# Minibinder mutants against a phage head-tail adapter protein

The target is the phage head-tail adapter protein from Methanobrevibacter.

Target sequence: MTIPLFPNEEMCIYTLENKGYDYYGQNNEYVFKEKASIDMQPYSPSSSLREFGKILEDTYTVIFDIDVEISDTDQIIINNVKYEIVGSVETWNHGVLPHKEMLIKKLRKGDP

Starting binder sequence: MEFYIKFLEKALEKLEKGESRILEIQSKDGKMANAIVDPEPNLFEIELWEYDKRKGEWIMIRELESKNKEEFERKLKELIEEFKEILANQ

The two are predicted to dock like this:
Amino acid sequence: MTIPLFPNEEMCIYTLENKGYDYYGQNNEYVFKEKASIDMQPYSPSSSLREFGKILEDTYTVIFDIDVEISDTDQIIINNVKYEIVGSVETWNHGVLPHKEMLIKKLRKGDP
Amino acid sequence: MEFYIKFLEKALEKLEKGESRILEIQSKDGKMANAIVDPEPNLFEIELWEYDKRKGEWIMIRELESKNKEEFERKLKELIEEFKEILANQ
């Protein structure tokens, strides 16, 4: 097991089990998959401008163990706040610290 | 009203079975609902929304949240009964 460099939070990962349409519309159901220790940091303004051409609000870089299974369609809860994954999960299996890295964006409570 | 009742009953079913779920549904006619039902770490939330065509925005019509499963279950059952009474009187 590879420990994140500066673990400071715990994320709960929910994976999409059912995705379908019924009489009322689209119905998504997510099932709890795993908890993982993470190094969660604000996404830097310079990286945000370089990669996206603008400063992204409420966006964080999350680093975690390479053995944690995660899909870009998973939903994330940290400290009772829901986040979505931005882009894809990067796997860094080179060098001295194998890890995974992703961007997440806070989903405002009460926003549809 | 049937949209919300069926969603709430689904959330109650997951809660009673002790399942950990995030539920999301959006209708074609301007209704949306979402829920978090998670007994570990005791996170229970439901939001019911309706699109207000006059304002051009979504309006939250109900919100339930609790960190206590039994409290949430009681409130959820009360909300289901409330909506069923509203439906029956229409």

All structures and binding outcomes described here are computed predictions, not measurements.

1. What does E to F at position 24, in the binder's first strand, do to the starting design? Predicted affinity stays about the same, so the start remains the baseline. The glutamate's hydrogen bond to target Q75 and salt bridge to K82 give way to ring contacts with target N28 and P112, while backbone pairing with N28 persists. The new packing may offset the lost polar bonds.

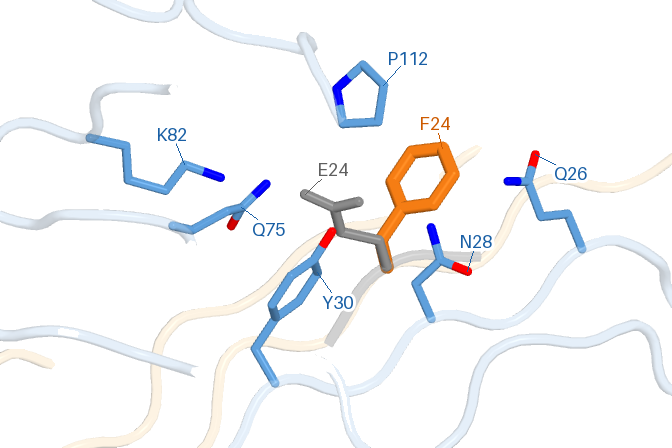
E to F at position 24 near target N28, Q75, K82 and P112, with the old side chain gray, the new one orange and target residues blue. Each close-up shows one of several predicted models, with close polar atoms joined by dashes; the discussion ignores those that don't recur across predictions.

2. How does F to M at position 3, in the first helix, compare? This mutant is predicted to bind far more tightly and becomes the baseline. Both side chains rest against target Y24, but with methionine, binder I25 also reaches target Y24 and G25, and binder E24 gains a hydrogen bond to target N28. A slimmer, flexible side chain probably lets the binder's first strand settle closer.

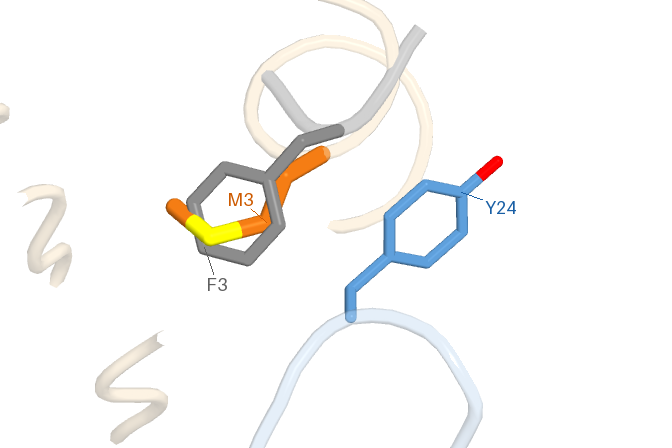
F to M at position 3, beside target Y24.

3. What follows from W to F at position 49, in the third strand? Predicted affinity increases, and the mutation is kept. Tryptophan touches target G110, whereas phenylalanine meets both G110 and P112, and binder E65 gains a salt bridge to target K109. In this background, the smaller ring may fit the target's C-terminal loop more comfortably.

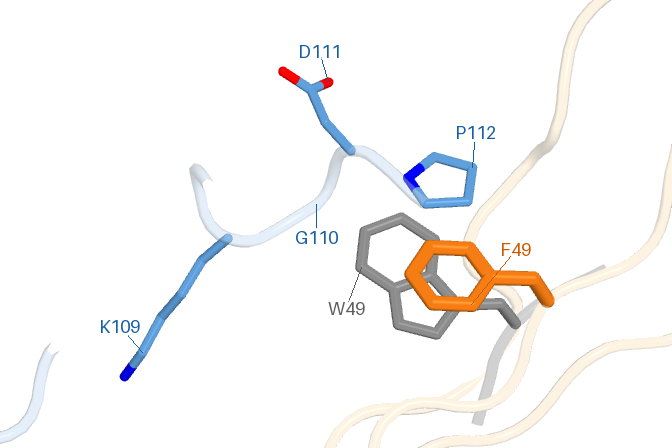
W to F at position 49, with target K109, G110, D111 and P112.

4. What happens with M to F at position 3, now that the binder carries F49? The mutant is predicted to bind far more weakly, so methionine stays. The ring still meets target Y24, but binder I25 loses target Y24 and G25, and binder E24 loses its side-chain hydrogen bond to target N28. A salt bridge gained between binder K10 and target E29 does not compensate, supporting the idea that bulk here disturbs the nearby strand.

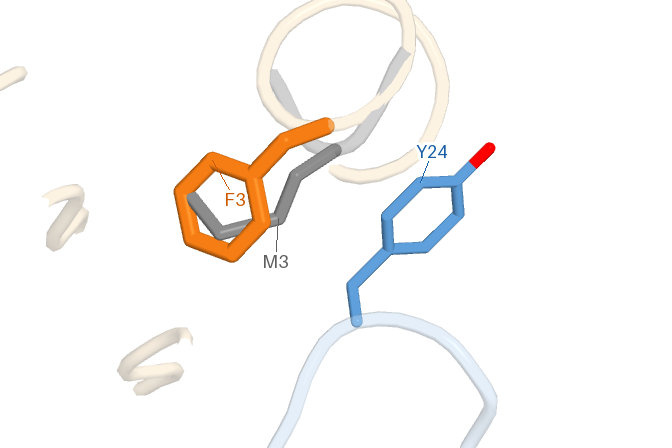
M to F at position 3, beside target Y24.

5. How does the first strand respond to E to Y at position 24? Predicted affinity decreases sharply, and the baseline stands. Tyrosine keeps the backbone pairing and lies against target N28, but the side-chain hydrogen bonds to N28 and Q75 disappear. Binder I25 also parts from target Y24 and G25, and binder R21 from target E17. The earlier phenylalanine may have cost less because its baseline had no such I25 contacts to lose, though the tyrosine hydroxyl could matter too.

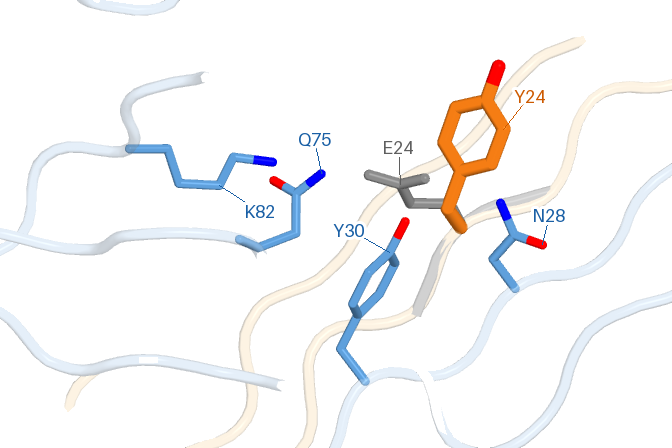
E to Y at position 24, among target N28, Y30, Q75 and K82.

6. What is the effect of D to P at position 38, in a binder loop? Tighter binding is predicted, and proline joins the baseline. Aspartate's hydrogen bond to target Y14 is replaced by a glancing touch. However, binder P39 now meets target F32, binder L43 trades contact with target I77 for a backbone hydrogen bond to target N80, and binder E24 forms a salt bridge with target K82. Proline's restricted backbone may hold the loop in a more suitable shape.

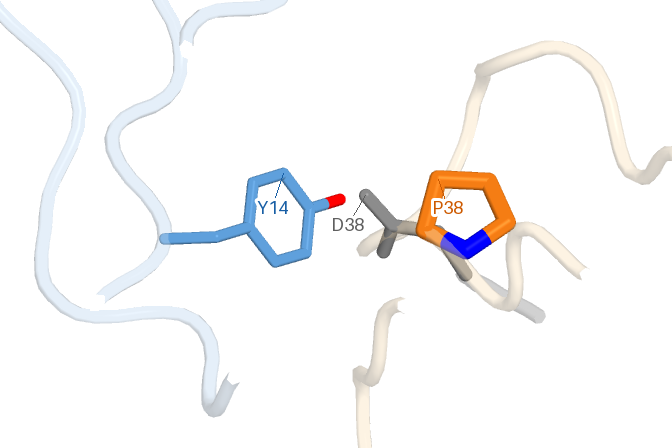
D to P at position 38, near target Y14.

7. Does shortening the first-strand acid, E to D at position 24, matter? Predicted binding is essentially unchanged, and glutamate is retained. Aspartate gives up target Q75 and K82 but nestles against target N28, hydrogen bonding to its side chain and backbone. Either acid seems able to find polar partners here.

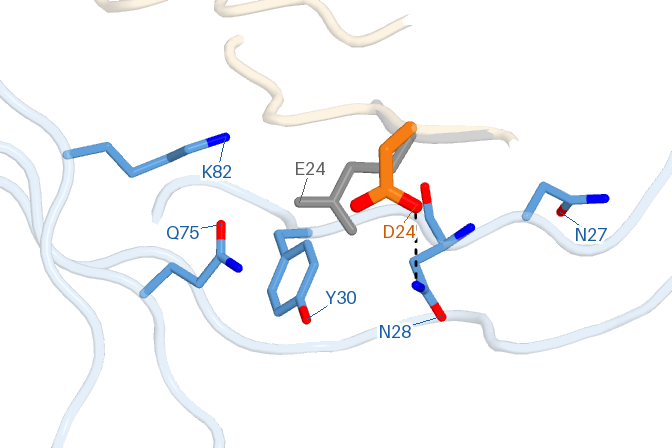
E to D at position 24, with target N27, N28, Y30, Q75 and K82.

8. What about Q to Y at position 26, further along that strand? The mutant is predicted to bind more weakly and is set aside. Either residue pairs through its backbone with target Q26. Elsewhere, binder S20, E24 and I25 lose contacts with target F32, K82 and G25, respectively. The ring may shift the strand, at a cost that new links from binder S20 to target Y14 and binder E40 to target K35 do not repay.

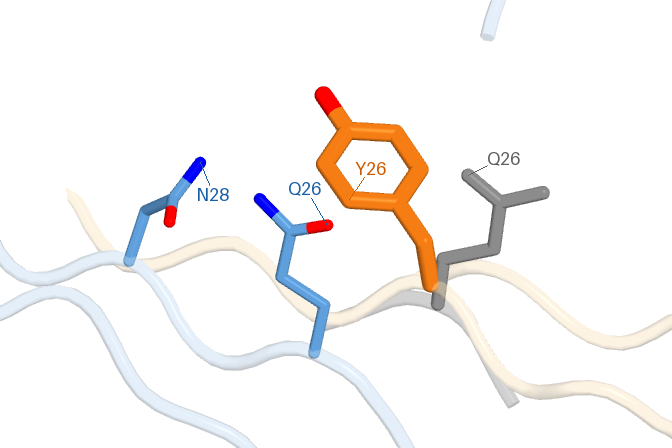
Q to Y at binder position 26, near target Q26 and N28.

9. How does K to R at position 14, in the first helix, fare? Predicted affinity holds steady, and lysine stays. Both residues form a salt bridge with target E29, suggesting that either positive side chain serves.

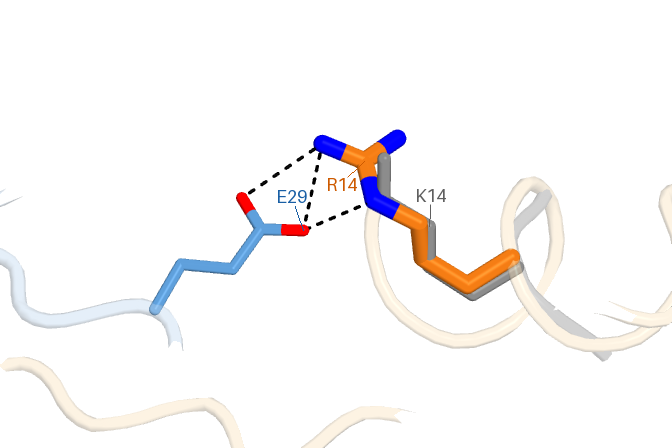
K to R at position 14, with target E29.

10. What does R to K at position 74, in the second helix, bring? Predicted affinity decreases, so arginine remains. Neither residue makes lasting contact with the target. Binder E24 loses its salt bridge to target K82, P39 its contact with target F32, and L43 its hydrogen bond to target N80, while binder E40 gains a salt bridge to target K35. The contacts do not explain how position 74 would cause these shifts.

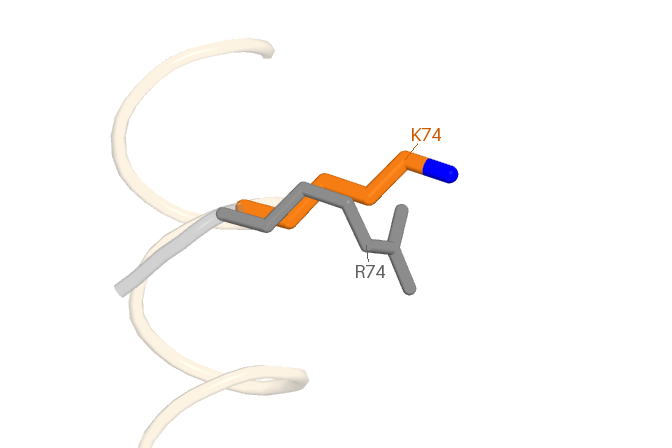
R to K at position 74, with no target residue close enough to be drawn.

11. What results from R to S at position 21, in the first strand? The mutant is predicted to bind about as tightly as the baseline and is not adopted. Arginine lies along target E29 and V31 and forms a salt bridge with E29, whereas serine only grazes target Y14 and Y30. Those arginine contacts appear dispensable, perhaps because binder K14 also pairs with target E29.

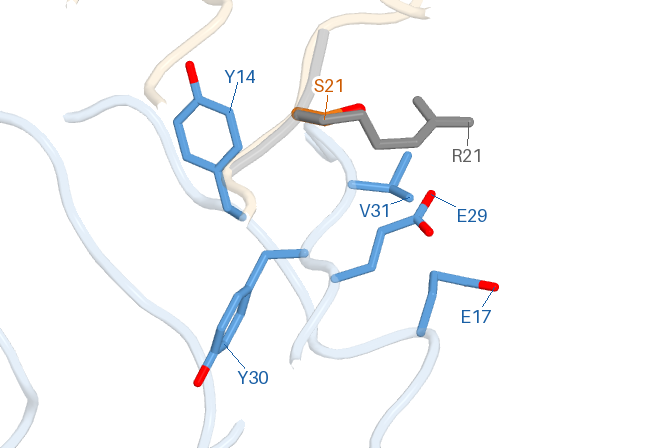
R to S at position 21, among target Y14, E17, E29, Y30 and V31.

12. How does adding a hydroxyl in the third strand, F to Y at position 49, turn out? Little changes in predicted affinity, and phenylalanine stays. It spans target G110, D111 and P112, while tyrosine touches only G110, and binder I36 loses target I77. The extent of contact with this loop seems a poor guide to the outcome.

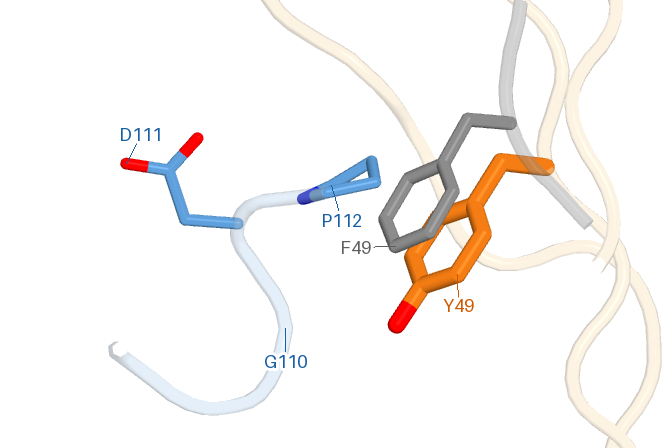
F to Y at position 49, beside target G110, D111 and P112.

13. What comes of E to F at position 2, in the first helix? Predicted binding is comparable, so the baseline is unchanged. Glutamate and phenylalanine both lean on target Y24, and the ring finds no additional partner.

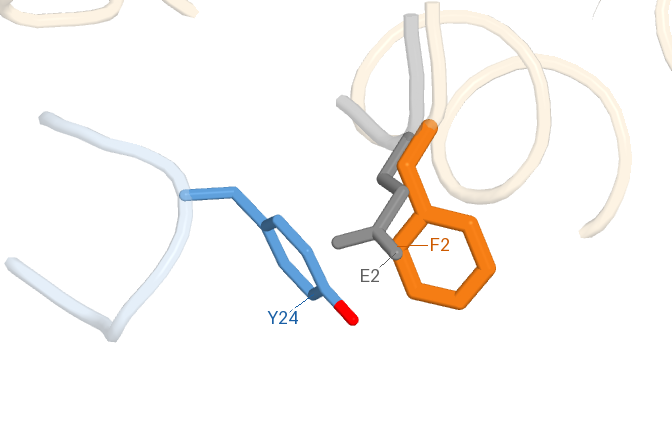
E to F at position 2, near target Y24.

14. How does F to W at position 49 behave in the current baseline? Predicted affinity is about level, and phenylalanine is retained. Tryptophan loses target D111 but touches both G110 and P112, the latter of which it missed earlier. That may explain why phenylalanine's previous advantage does not recur in this background, which includes binder P38.

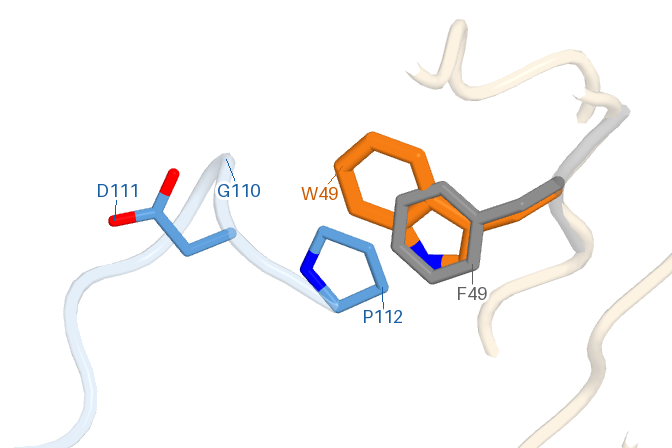
F to W at position 49, with target G110, D111 and P112.

15. What does M to W at position 3 do in the first helix? Weaker binding is predicted, and methionine stays. Tryptophan fails to keep steady contact with target Y24, as do binder E2 and I25, and binder E24 loses its side-chain hydrogen bond to target N28. Like phenylalanine, it seems too bulky or rigid for close packing here.

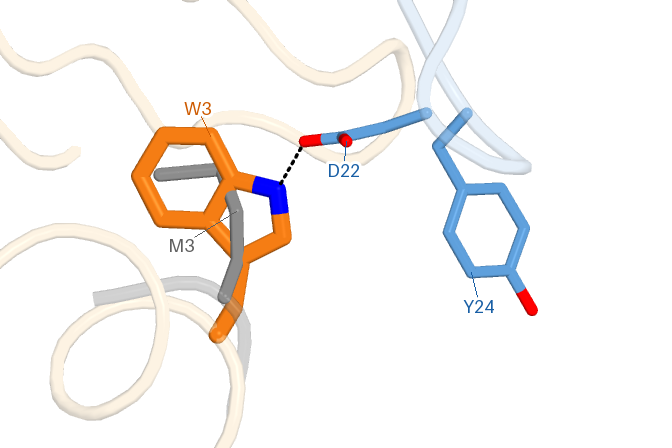
M to W at position 3, near target D22 and Y24.

16. What is the result of K to V at position 67, in a binder loop? The mutant is predicted to bind much like the baseline and is not carried forward. Lysine only brushes target N80 and valine has no consistent partner, so there is apparently little to lose.

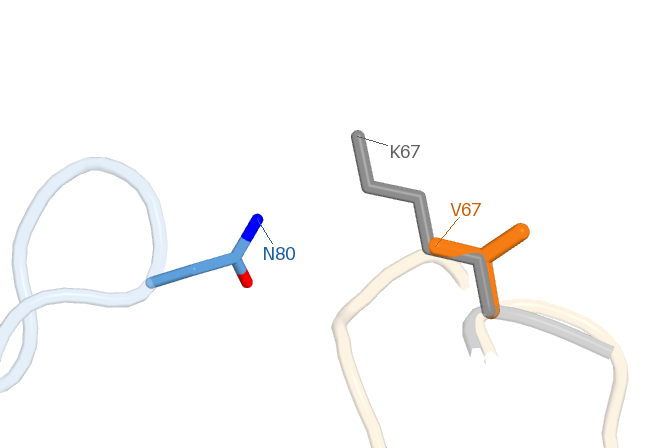
K to V at position 67, near target N80.

The best design overall combines F to M at position 3, D to P at position 38 and W to F at position 49. It is predicted to bind far more tightly than the start, and its interface is modelled with confidence.

Final binder sequence: MEMYIKFLEKALEKLEKGESRILEIQSKDGKMANAIVPPEPNLFEIELFEYDKRKGEWIMIRELESKNKEEFERKLKELIEEFKEILANQ

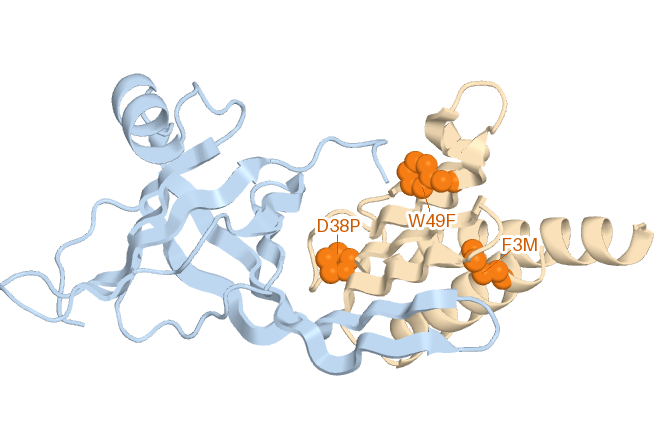
The whole final complex, with the target pale blue, the binder pale orange and the side chains that differ from the start as orange spheres.

The predictions favor a binder that pairs its backbone with the target's strand, joining binder positions 20, 22, 24 and 26 to target F32, Y30, N28 and Q26. Hydrophobic binder residues accompany this pairing: I22 against target Y14, Y30 and I77, and I25 against target Y24 and G25. On the binder, the preferred side chains are flexible methionine at position 3, either acid at 24, and proline at 38. Position 49 accepts any of the three aromatic residues tried against the target's C-terminal loop, with phenylalanine ahead in one background only. Either positive residue suits position 14, and positions 2, 21 and 67 tolerate the mutations tried.

The predictions argue against aromatic rings at binder position 3, tyrosine at 24 or 26, and, for unclear reasons, lysine at 74. Each of these comes with lost contacts along the binder's first strand, so a side chain is best judged by what happens across the interface as well as by what it touches itself.